Designing a minibinder against a MIP18 family-like protein

The starting design is an 85-residue minibinder that lays its third helix, part of its second and the neighboring loops against a largely helical surface of the target, a MIP18 family-like domain-containing protein from unclassified Euryarchaeota. All structures and effects on binding described here come from a structure prediction model, and none was measured in a laboratory.

Target sequence: MSRKKVSVQRRLASLIQKWEDPHGVPLTDMIQKLDIDDDARVHIGIQPSRPHCACCLFDLESLQNRIRETKGVLSVQITVFGVPDAERWTRALSN

Starting design: MSTIRVSRRQARILKKYFHAARRVMRALAKAPEDPNGEYLYVELPDDDVEFLLRLFREFVRDYVDPEDRETVDELIRILERAVNN

Co-folded model of the target and the binder:
């Protein structure tokens, strides 16, 4: 259980370190929260680099899929903060 | 995988709103043209087609330039047909 969490944390750290949004902004600059529970449920709070950017939302979907495909991850949810209509962004990512 | 047929105008709208979305741009670059060069046959994973439809319906339509509205509505219909087949 905690060994699973540690392994998932290491794999996600490697992925996150390399990820950039479509405008070249490092993901590490956009993360507001990162929580991985003992069951390997991943919750990430992100402030996108730009409001109203369809490319940015598509990129977050790609990130969510990539995290979901990471070995040991049970589930992933991205929550968007700090932009107009953040709830709409989050809803688009919740399926 | 799904294949959608888009006109040049529709492809321009995809590029305009998704120019930095690598999977979309790669699919456009790879898309074969019809013999007359009027259409592109864009191949995307089914999940990407479904997500594009959601983005256009729930997000892009509210922020699209007025001159693009008709073409966005056309793209929504194309994506709907692809999801529903």
């Amino acid at each position: 259980m905690s060994r699973k969490k540690v392994s998932v944390q290491r794999r996600l750290a490697s992925l996150i370190q390399k990820w950039e949004d479509p405008h070249g902004v490092p993901l590490t600059d956009m993360i507001q929260k990162l929580d991985i529970d003992d069951d390997a449920r991943v919750h990430i709070g992100i402030q996108p680099s730009r409001p109203h950017c369809a490319c940015c939302l598509f990129d977050l979907e790609s990130l969510q899929n990539r995290i979901r495909e990471t070995k040991g991850v049970l589930s992933v949810q991205i929550t968007v903060f700090g932009v107009p209509d953040a709830e709409r962004w989050t809803r688009a990512l919740s399926n | 995988m799904s294949t959608i047929r888009v006109s040049r105008r529709q492809a321009r709208i995809l590029k305009k709103y998704f120019h930095a979305a690598r999977r979309v741009m790669r699919a456009l670059a790879k898309a074969p043209e019809d013999p007359n060069g009027e259409y592109l046959y864009v191949e995307l994973p089914d999940d990407d087609v479904e997500f594009l439809l959601r983005l256009f319906r729930e997000f892009v339509r509210d922020y699209v330039d007025p001159e693009d509205r008709e073409t966005v509505d056309e793209l929504i219909r194309i994506l709907e047909r692809a999801v529903n087949n």

The interface centers on target F58, which is surrounded by binder F18, A21, R23, V24, D48, F51, L52 and L55. Further along helix 3, binder F59 rests against target H52, A54, L57 and W89. Among the polar contacts, binder R54 hydrogen-bonds to the backbone of target A92, binder D62 forms a salt bridge with target R88, and binder Y63 hydrogen-bonds to target D85. All mutations are in the binder, and each mutant is compared with its parent, the best design so far.

What does Y17M/F18L do, where helix 1 runs into a loop?

Prediction: It is expected to enhance affinity greatly, and this mutant becomes the parent. M17 only grazes target A54 and C55, as the tyrosine did, while L18 keeps target F58 and lets go of A54. Elsewhere, binder R54 gains a salt bridge with target E61, binder L55 and F59 reach target A54 and C53 respectively, and binder D48 leaves target F58. Smaller side chains may let helix 3 settle better.

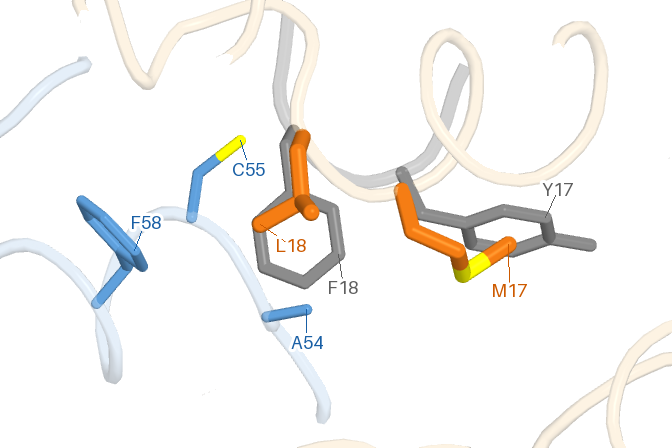
Y17M/F18L near target A54, C55 and F58, with old side chains gray, new ones orange and target residues blue. Each close-up shows one of several predicted models, with close polar atoms joined by dashes; the text follows the consensus of the predictions, so the two can differ.

How does D62P fare in the loop after helix 3?

Prediction: The mutant is predicted to bind worse. Proline still touches target R88 but has no charge to maintain the aspartate's salt bridge, a likely reason for the decline.

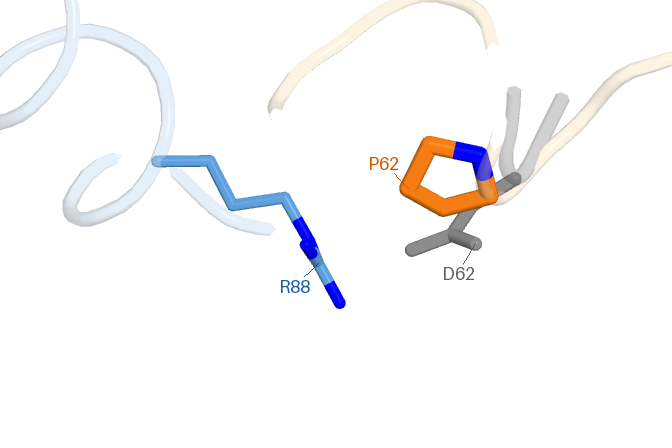
D62P beside target R88.

What follows from D47N/R54K in helix 3?

Prediction: Affinity is expected to stay about the same, so the parent is kept. Position 47 has no stable target contact with either side chain. K54 loses the salt bridge to target E61 but hydrogen-bonds to the backbone of target S94 as well as A92, which may compensate.

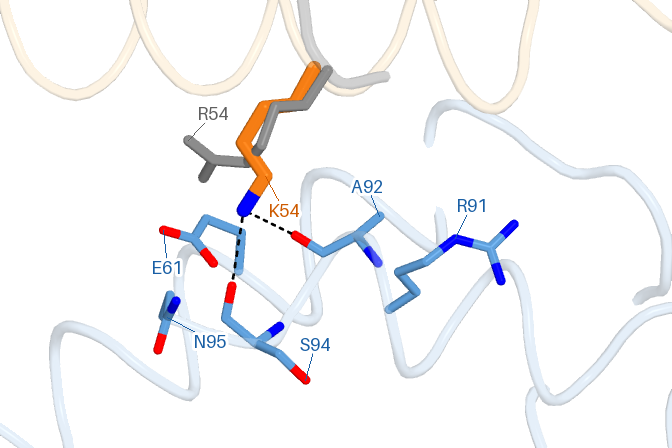
R54K among target E61, R91, A92, S94 and N95.

What is the effect of L52F/D62E?

Prediction: The predicted effect is strongly negative. F52 in helix 3 meets target F58 as the leucine did, but binder V24 loses its contact with that ring. E62 retains the negative charge yet forfeits the salt bridge to target R88. Crowding by the phenylalanine, an overlong acidic side chain, or both could be responsible.

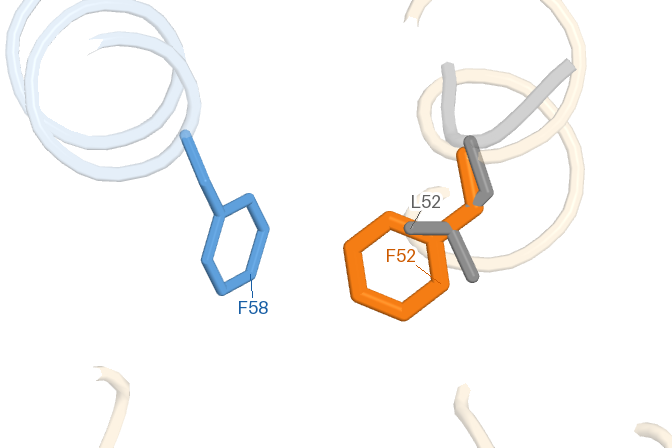
L52F beside target F58.

What happens with L55F/Y63L?

Prediction: This pair is expected to reduce affinity sharply. In the parent, L55 sits against target A54 and L57, and Y63 engages target H52 and D85. The mutations add bulk at the first site and remove a ring and its hydroxyl at the second. The mutant cannot be placed reliably on the target, so its contacts are unknown.

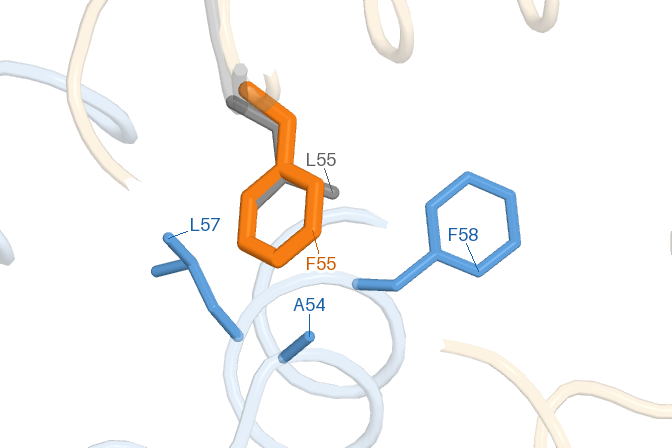
L55F with target A54, L57 and F58.

How does helix 3 take L55D/F59W?

Prediction: The mutant is predicted to bind far worse, and no dependable arrangement of the complex emerges. Both original side chains cover target A54 and L57. Burying a charge on that nonpolar patch is probably costly, and tryptophan may be too large, but the two effects cannot be separated.

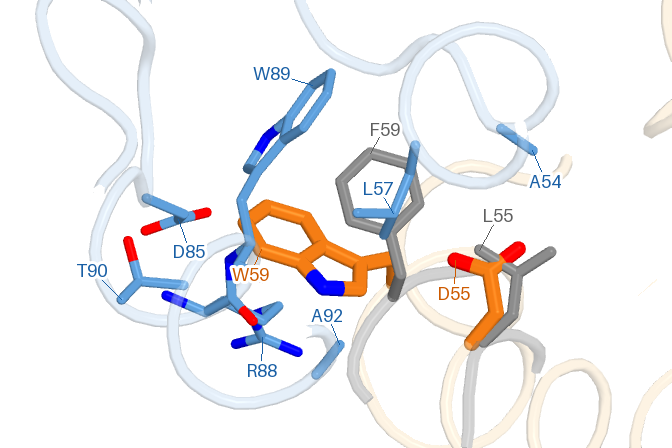
L55D/F59W laid onto the parent's pose, near target A54, L57, R88 and W89.

What comes of H19F/L52M?

Prediction: The predicted effect is negative. In the loop after helix 1, F19 rests on target C55, which the histidine only brushed. Meanwhile M52 nearly loses the leucine's contact with target F58. The loss at the center may outweigh the gain in the loop.

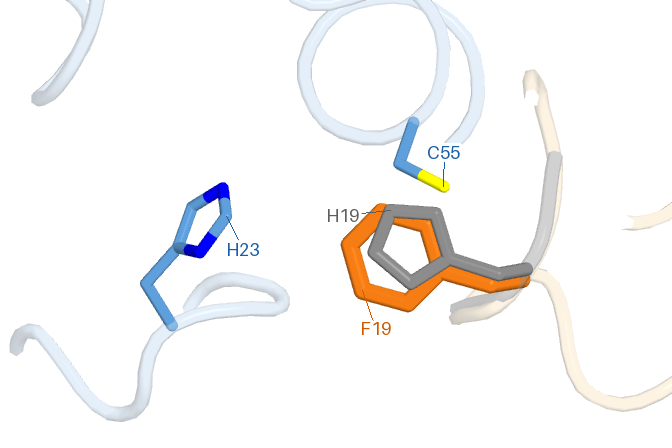
H19F near target H23 and C55.

What does R54A do on its own?

Prediction: It is expected to reduce affinity greatly. Arginine links helix 3 to target E61 and the backbone of target A92, whereas alanine makes no lasting contact. Together with the neutral mutant containing lysine, this suggests that the position needs a long, positively charged hydrogen-bond donor.

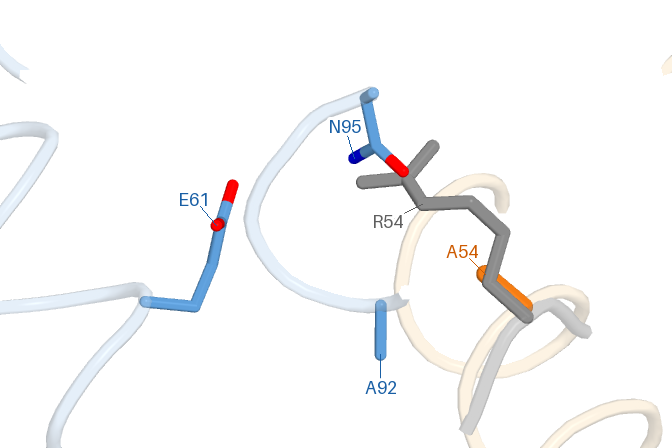
R54A with target E61, A92 and N95.

Does V60I in helix 3 change anything?

Prediction: The predicted effect is neutral, and the parent keeps its valine. With one more carbon, isoleucine settles against target A54, which valine scarcely reaches, but the added contact brings no evident benefit.

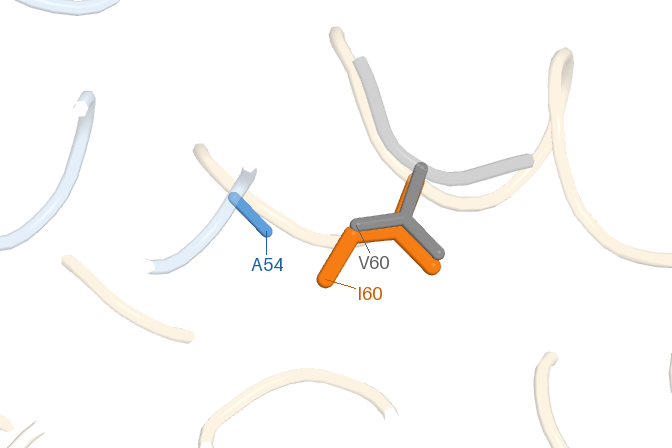
V60I beside target A54.

What does F59A do in the same helix?

Prediction: The mutant is predicted to bind better and becomes the parent, now carrying Y17M/F18L/F59A. Phenylalanine contacted target H52, C53, A54, L57, R88 and W89, while alanine just skims L57 and W89. In exchange, binder F51 and R54 close onto target A92, and binder E58 onto target R88. The ring, for all its contacts, may have held the rest of the helix away from the target.

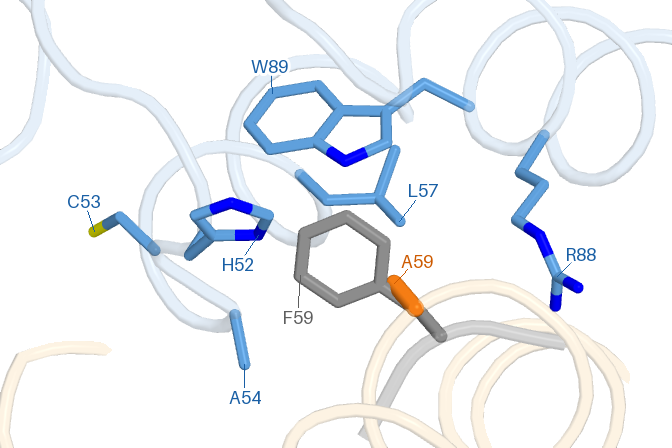
F59A among target H52, C53, A54, L57, R88 and W89.

What if M17Y restores the starting tyrosine?

Prediction: The reversion is expected to reduce affinity. Either residue lies at the fringe of target A54 and C55, so direct contacts do not explain the result. Binder L55 loses target A54 while binder V60 gains it, which suggests an indirect shift in how helix 3 sits.

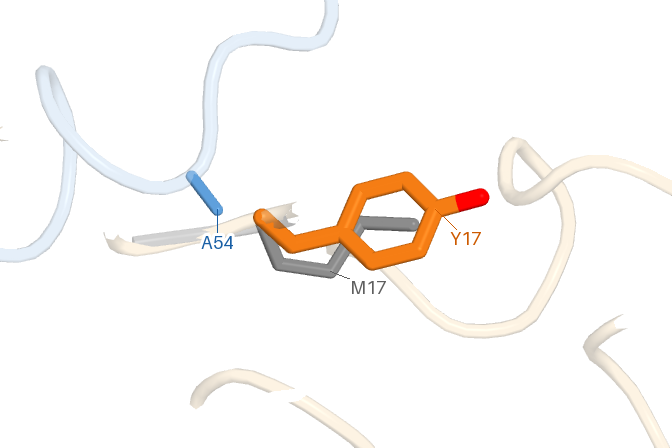
M17Y near target A54.

How does H19R/L52Y compare with the parent?

Prediction: It is predicted to bind far worse, with its position on the target left uncertain. In this parent, H19 lies against target C55 and L52 against target F58. Tyrosine may be too bulky and polar for the cluster around F58, although the new charge at position 19 could also be to blame.

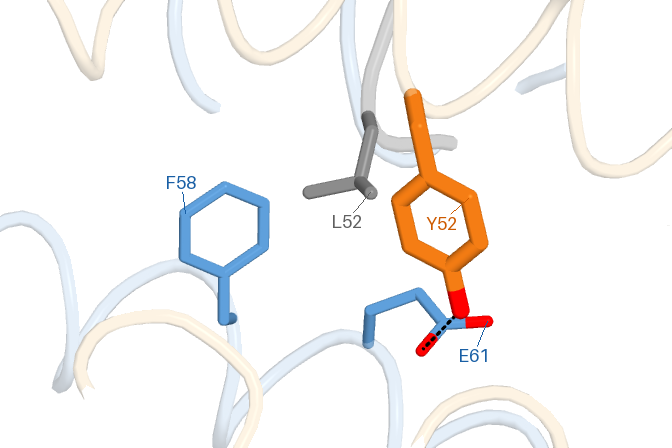
L52Y with target F58 and E61.

What about R54K/E58D, which preserves both charges?

Prediction: The predicted effect is negative. K54 keeps the hydrogen bond to the backbone of target A92 but lacks the arginine's packing against target A92 and N95. Binder E58 had a backbone hydrogen bond to target R88, a salt bridge with R91, and packing against both and A92; the shorter aspartate hardly reaches R88. Binder L18 also loses target F58. Reach seems to matter here as well as charge.

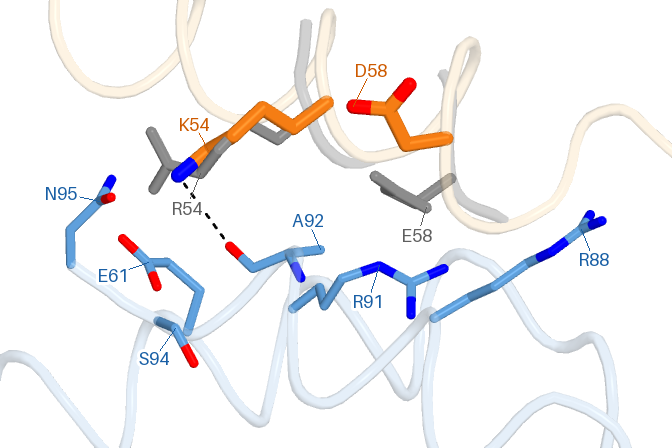
R54K/E58D among target E61, R88, R91, A92, S94 and N95.

What does Y63Q do in the loop after helix 3?

Prediction: It is expected to reduce affinity substantially. Tyrosine lies against target H52 and D85, while glutamine hydrogen-bonds to both and stays packed against H52. The broad aromatic ring is apparently worth more than these bonds, perhaps because flexible polar groups must compete with water.

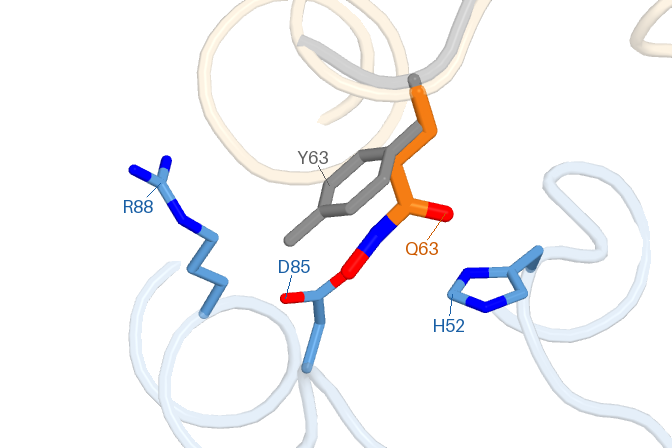
Y63Q with target H52, D85 and R88.

What if L18F brings back the starting phenylalanine?

Prediction: The mutant is predicted to bind much worse. Both side chains contact target A54 and F58, but their surroundings differ. Binder M17 gains target A54 and binder D48 gains target F58, while binder H19 loses its packing against target C55 and binder E58 its packing against target R88. The larger ring may push the binder into a poorer fit.

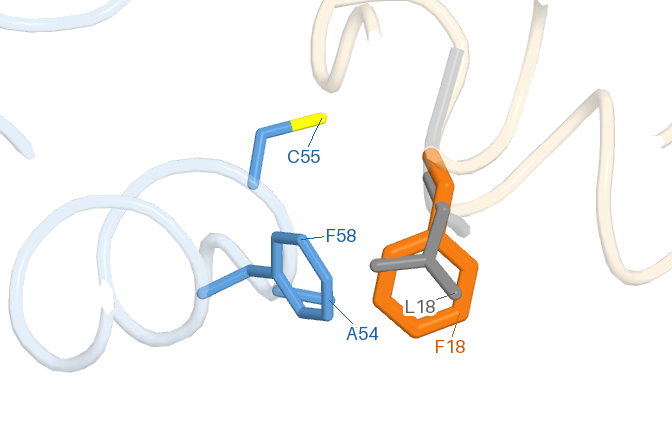
L18F near target A54, C55 and F58.

How do the mutations in M17Y/Y63Q behave together?

Prediction: Their predicted effect is negative. Y17 remains marginal to the interface, and Q63 again trades ring packing for hydrogen bonds to target H52 and D85. Binder L55 loses target F58 and binder E58 loses target R88, while binder D48 and V60 gain target F58 and A54 respectively. The contacts do not explain why the penalty is milder than for Y63Q alone.

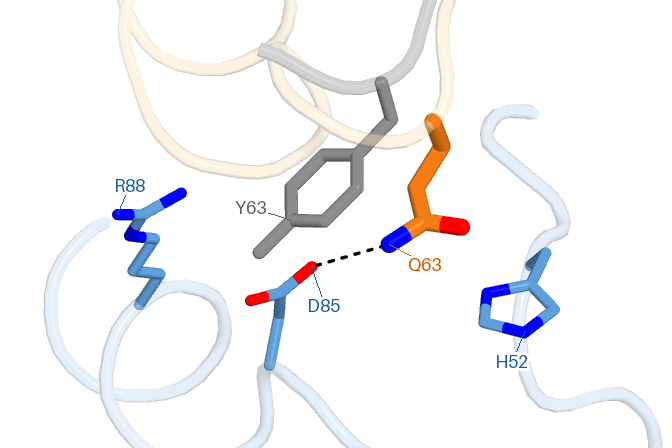
Y63Q in the double mutant, with target H52, D85 and R88.

What is the outcome of Y63I?

Prediction: The mutant is predicted to bind far worse and has no trustworthy docked position. Isoleucine is nonpolar but branched, and it probably cannot reproduce the flat face that tyrosine offers target H52 and D85.

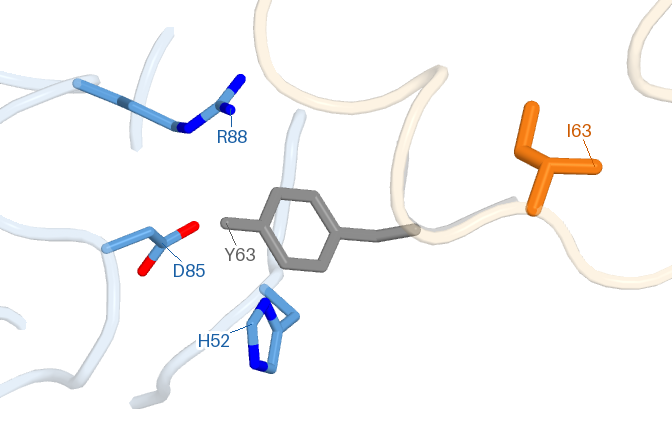
Y63I laid onto the parent's pose, beside target H52, D85 and R88.

What does L18I/Y63R do to the two loops?

Prediction: It is expected to reduce affinity greatly, and the modelled complex is too uncertain to assign contacts. Isoleucine changes the branching of a side chain that fitted target A54 and F58. Arginine replaces the ring against target H52 and D85 with a positive charge near target R88. Either could disturb the interface.

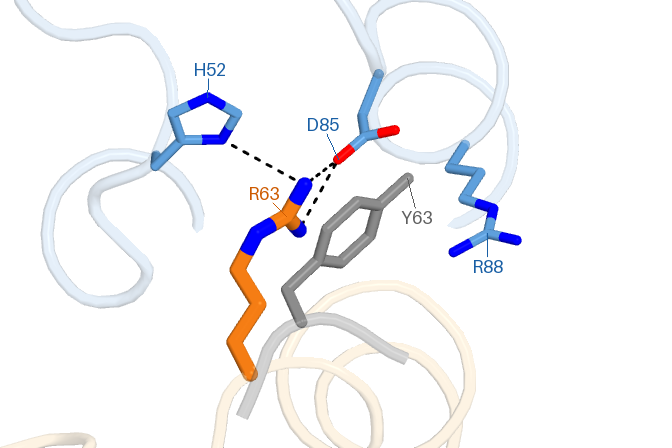
Y63R with target H52, D85 and R88.

The best design overall carries Y17M/F18L/F59A. It is predicted to bind far better than the starting design, and its interface is modelled with confidence.

Final design: MSTIRVSRRQARILKKMLHAARRVMRALAKAPEDPNGEYLYVELPDDDVEFLLRLFREAVRDYVDPEDRETVDELIRILERAVNN

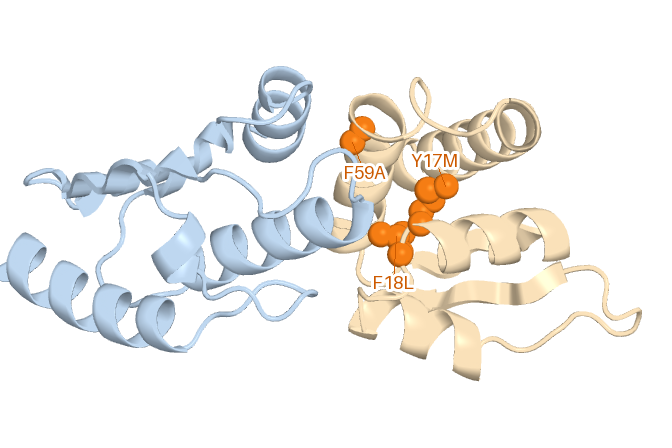
The whole final complex, with the target pale blue, the binder pale orange and the side chains that differ from the start as orange spheres.

The predictions favor a binder that encloses target F58 and covers nearby A54 and L57 with closely fitted nonpolar side chains. Binder L18, A21, V24, F51, L52 and L55 do this work, helped by R23, which also hydrogen-bonds to target S62. Single reversions support leucine over phenylalanine at binder position 18 and methionine over tyrosine at 17. At 59, alanine is favored over phenylalanine, apparently because it lets helix 3 approach target R88 and A92.

Around that core, the predictions favor a long basic side chain at binder position 54 to reach the backbone of target A92, and aspartate at binder 62 to pair with target R88. Binder E58 pairs with target R91, though its replacement was tried only in a double mutant. At binder 63, tyrosine against target H52 and D85 fares better than every alternative tried.

They argue against truncating binder R54, breaking the salt bridge at D62 or removing the ring at Y63. Mutants that replace L52 or L55 also fare worse, though each carries a second mutation. On this target, an added contact does not reliably improve predicted affinity, and a side chain is best judged by how it lets the whole interface fit.